Our target was small ribosomal subunit protein uS10 from Candidatus Karelsulcia muelleri.

Target sequence: MLNYKIKIKAFDGFVLNISVIQIMNYISKNNIKGNGPIHLPTKKKIYTILRSPHVHKKSREQFKLYIHQRFFFVYNVKYNVLKKIYIPSCVKLEITKIC

Starting nanobody, numbered sequentially along the chain: QVQLVESGGSLVQPGGSLRLSCAASGRTFNPSQMGWFRQAPGKEREFVAAIREKSGRLNYADSAKGRFTLSRDNTKNTVYLQMNSLKPDDTAVYYCAALNFNFEDLRHEFFNYWGQGTQVTVSS

Every structure and binding effect here was predicted by computer, and none was measured.

In trial 1, the binder mutations F103L and N112A, both in CDR3, were predicted to be helpful. The smaller leucine kept target M24 but let go of I27, and alanine gave up hydrogen bonds to target S28. Perhaps gains nearby compensated: binder F101 reached target M24, and binder E104 made a backbone hydrogen bond with target G36. This became the reference, our best design so far.

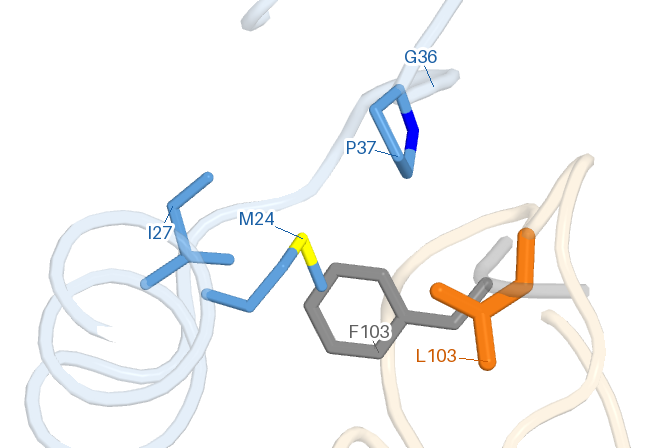
F103L beside target M24 and I27, with the old side chain gray, the new one orange and the target blue. Throughout, dashed lines are the polar contacts of just the one model drawn; the text follows the consensus of the predictions, so the two can differ.

Trial 2 combined N102P, E104Y and F110Y, and scored far below the reference. No reliable binding pose emerged. Binder N102 had formed backbone hydrogen bonds with target G34 and G36, so we might suspect proline, which has no amide hydrogen to donate.

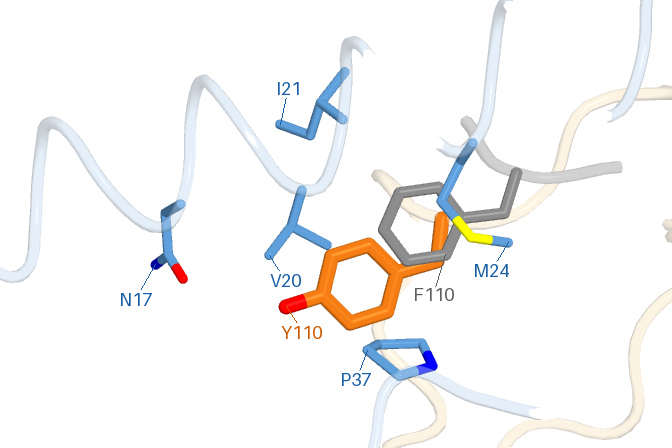
F110Y near target V20, I21, M24 and P37.

Trial 3, F101T with N102K, was predicted to be severely harmful. Binder F101 had nestled among target M24, I27, F72 and the loop from K33 to G36. Threonine probably could not fill that space, but the variant's placement was uncertain and lysine may have contributed.

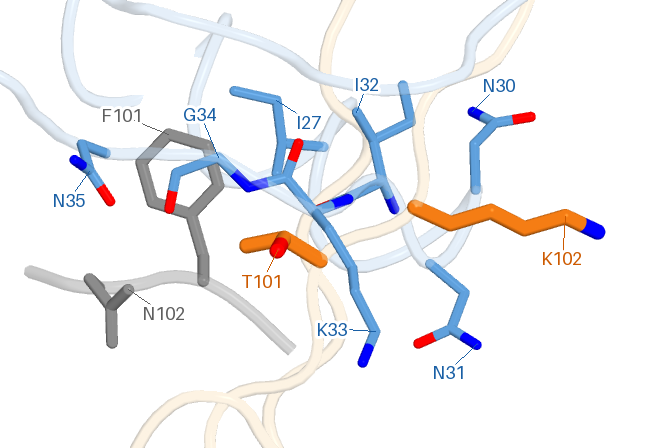
F101T and N102K, overlaid on the reference pose, near target I27, G34 and N35.

Trial 4 brought N102Y, F110R and A112S, and was far inferior by the score, with no dependable complex. Binder F110 had covered target V20, I21 and M24, a greasy patch that would plausibly be a poor home for charged arginine.

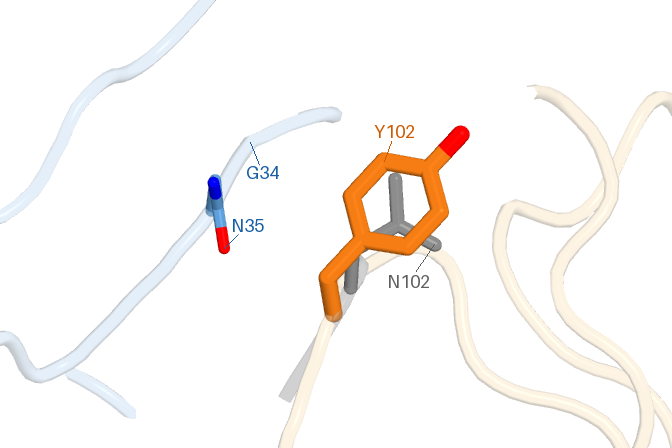
N102Y beside target G34 and N35.

In trial 5, S32A in CDR1, with R107K and F110V in CDR3, was predicted to be strongly deleterious. The binder could not be placed with confidence. Its S32 and R107 had only grazed the target, making the lost ring at 110 the likelier cause.

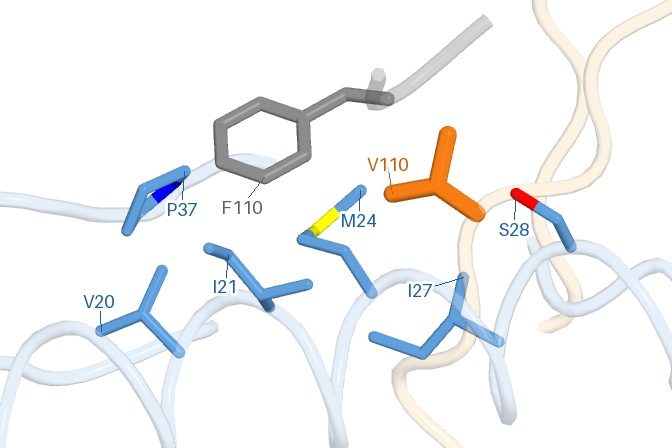
F110V, superimposed on the reference pose, near target V20, I21 and M24.

Trial 6, with L103A, E104D and A112K, scored below the reference. Alanine barely reached target M24, where leucine had packed, and aspartate lost glutamate's contacts with target G36 and P37, including the backbone bond. Lysine settled against target S28, apparently too little to repay the shortening of two side chains.

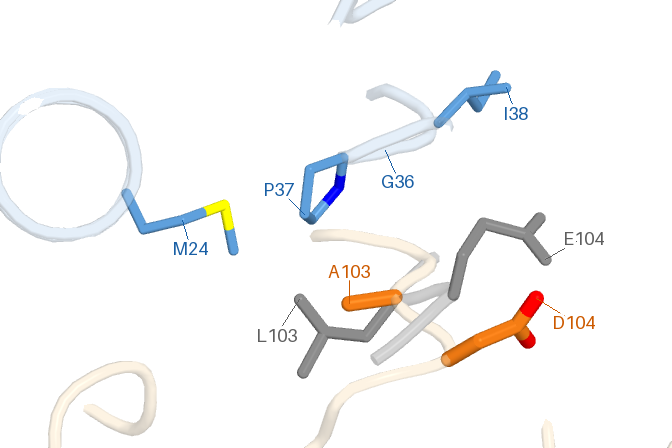
L103A and E104D near target M24, G36 and P37.

Trial 7 paired S32L with F110Y and was predicted to be neutral. Leucine now rested on target K33, while tyrosine kept the hydrophobic patch and added target P37. But binder L103 left target M24, and binder Y113 lost a hydrogen bond to target N31. These shifts may have cancelled, and the reference stood.

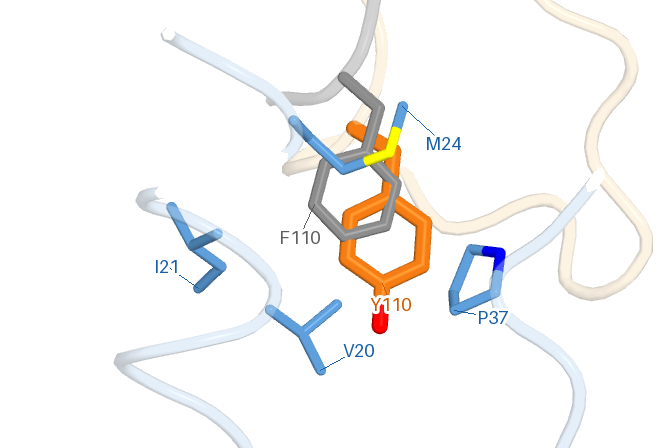
F110Y among target V20, I21, M24 and P37.

Trial 8 paired E109Q with F110Y and was superior by the score. Glutamate had merely brushed target N25, whereas glutamine lay against target I21. Tyrosine again added target P37, and binder F101 reached target V74. This time binder L103 kept its contact, which may explain the different result. Both mutations entered the reference.

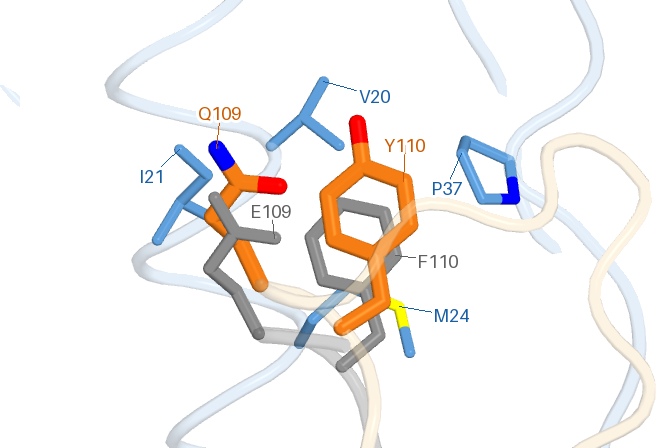
F110Y and E109Q beside target I21, M24 and P37.

In trial 9, K54D in CDR2, with E104Y and D105E in CDR3, was predicted to be harmless. Binder position 54 stayed out of steady contact. Tyrosine gained target I38 but lost the backbone bond to G36, while the new glutamate hydrogen-bonded to target H39. It looked like an even trade, and nothing was carried forward.

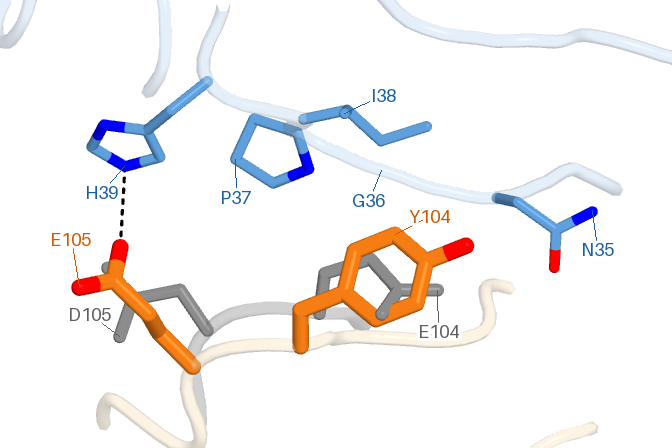
E104Y and D105E near target G36, I38 and H39.

Trial 10, L58T in CDR2 with N102T, scored far below the reference and gave no trustworthy pose. Binder L58 had made no stable target contact, whereas N102 had paired with the target loop. The contacts alone could not tell us which mutation mattered.

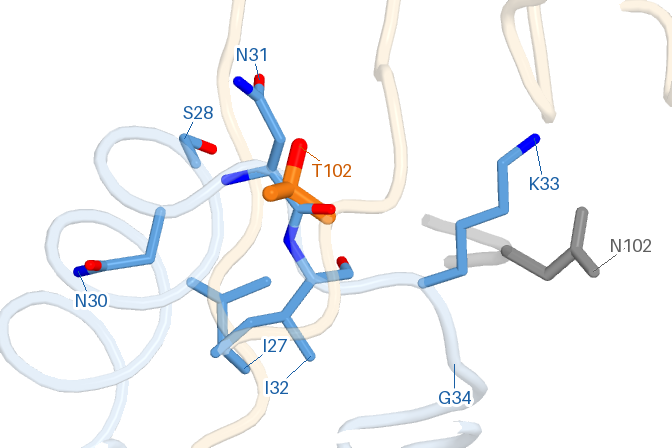
N102T, laid onto the reference pose, near target I32, K33 and G34.

Trial 11 combined N102T with E104Y and was predicted to be deleterious. Yet threonine preserved both backbone bonds to target G34 and G36, and tyrosine kept its own bond to G36 while adding target N35 and I38. The contacts did not explain the decline.

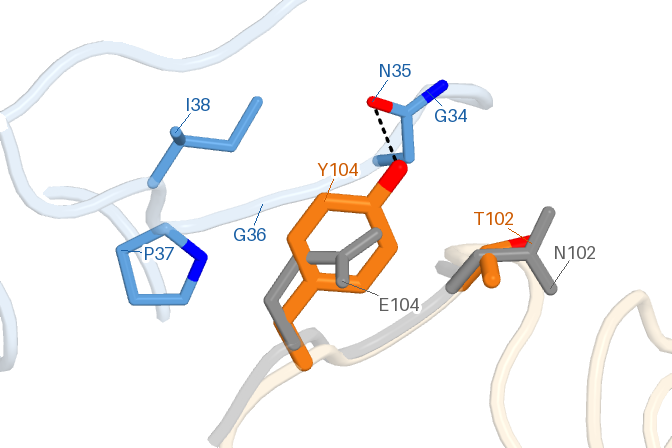
E104Y and N102T along target G34, N35, G36 and I38.

With L103E and E104N, trial 12 was predicted to be very harmful, and the binding geometry was left unresolved. Binder L103 had leaned on target M24. Putting a charge beside that nonpolar side chain may have been costly, though asparagine's share was unknown.

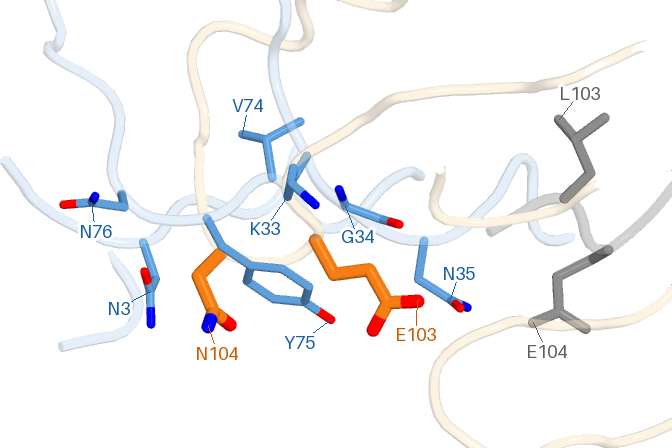
E104N and L103E, overlaid on the reference pose, near target K33, N35 and Y75.

Trial 13 introduced F101I, Y110N and A112Y, and was far inferior by the score. No convincing complex formed. The binder had lost both rings that flanked target M24, one extending to target F72 and the other to P37, which probably removed much of its hydrophobic footing.

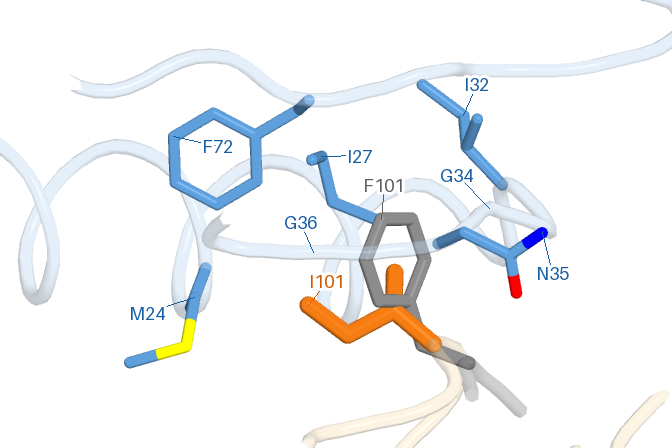
F101I among target M24, I27 and F72.

In trial 14, the CDR3 mutations L99T, N102T and Q109E were predicted to be beneficial. Binder T102 kept the backbone pairing, the restored E109 still lay on target I21, and T99 only skimmed target S28. Binder F101 shed contacts with target K33, G36 and V74, but binder N100 gained hydrogen bonds to the backbone of target S28 and G34. The loop may have seated better as a whole, and all three mutations joined the reference.

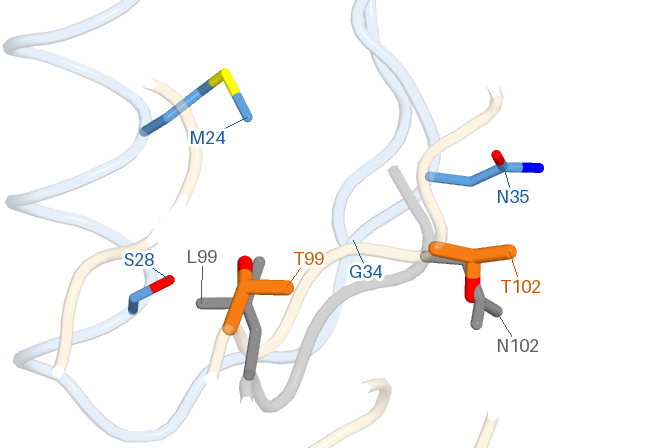
N102T and L99T near target M24, S28, G34 and N35.

Trial 15, N30Y in CDR1 with A112L, scored level with the reference. Tyrosine retained the backbone hydrogen bond to target K33. Leucine packed against target M24 and N25, where alanine had hardly touched the helix, but binder N100 and Y113 lost their packing on target K33 and K29, respectively. Neither mutation was kept.

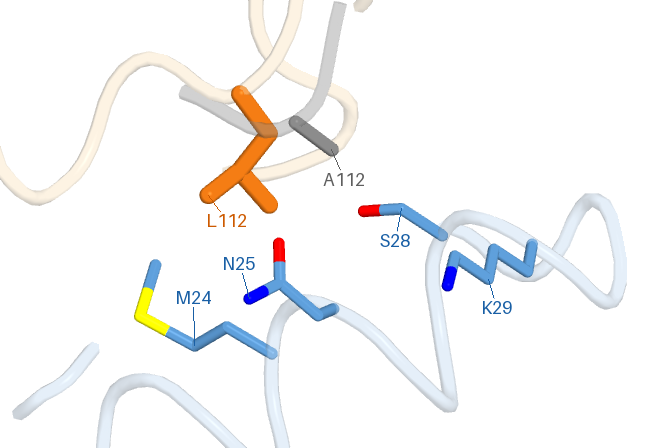
A112L beside target M24, N25, S28 and K29.

Trial 16, with T99E, F101S and T102V, was predicted to be highly deleterious. It yielded no credible pose. Small, polar serine was unlikely to replace the ring's packing on target M24, I27 and F72, although the other two mutations could also have hurt.

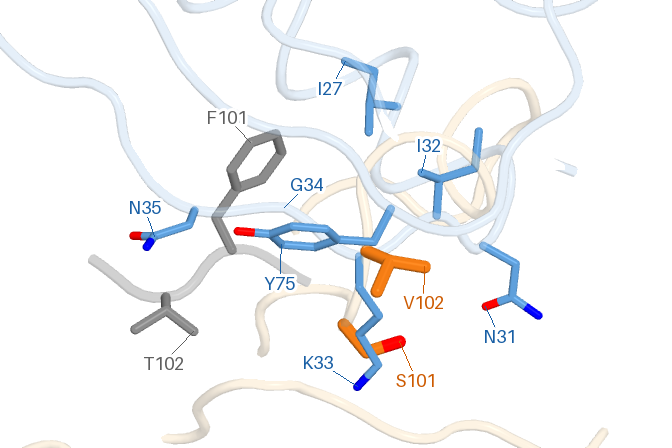
F101S and T102V, superimposed on the reference pose, near target I27, G34 and N35.

So the best design came from trial 14. It scored far above the start, with moderate confidence in its predicted interface, and carried L99T, N102T, F103L, F110Y and N112A, all in CDR3.

Final sequence: QVQLVESGGSLVQPGGSLRLSCAASGRTFNPSQMGWFRQAPGKEREFVAAIREKSGRLNYADSAKGRFTLSRDNTKNTVYLQMNSLKPDDTAVYYCAATNFTLEDLRHEYFAYWGQGTQVTVSS

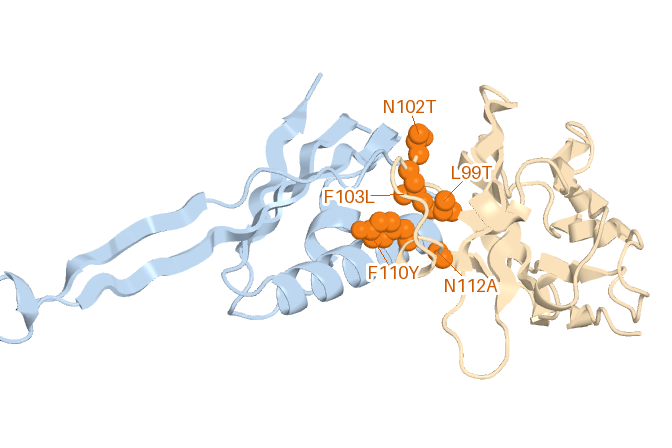
The final complex, with the target pale blue, the binder pale orange and side chains that differ from the start as orange spheres.

What did this target want from a binder? The predictions favored two aromatic anchors: phenylalanine at binder 101, against target M24, I27 and F72, and tyrosine at binder 110, across target I21, M24 and P37. Between them, binder 102 paired its backbone with target G34 and G36. Asparagine and threonine could both do that, although threonine's results depended on the accompanying mutations.

Around that core, the favored design kept a nonpolar leucine at 103, rested E109 on target I21, and used N100 and Y113 to hydrogen-bond to the backbone of target S28. The predictions disfavored combinations that removed either ring, put proline or a large side chain at binder 102, or placed alanine or a negative charge at binder 103. Because mutations always came in groups, those preferences remained inferences, and extra contacts at the rim did not reliably improve predicted binding.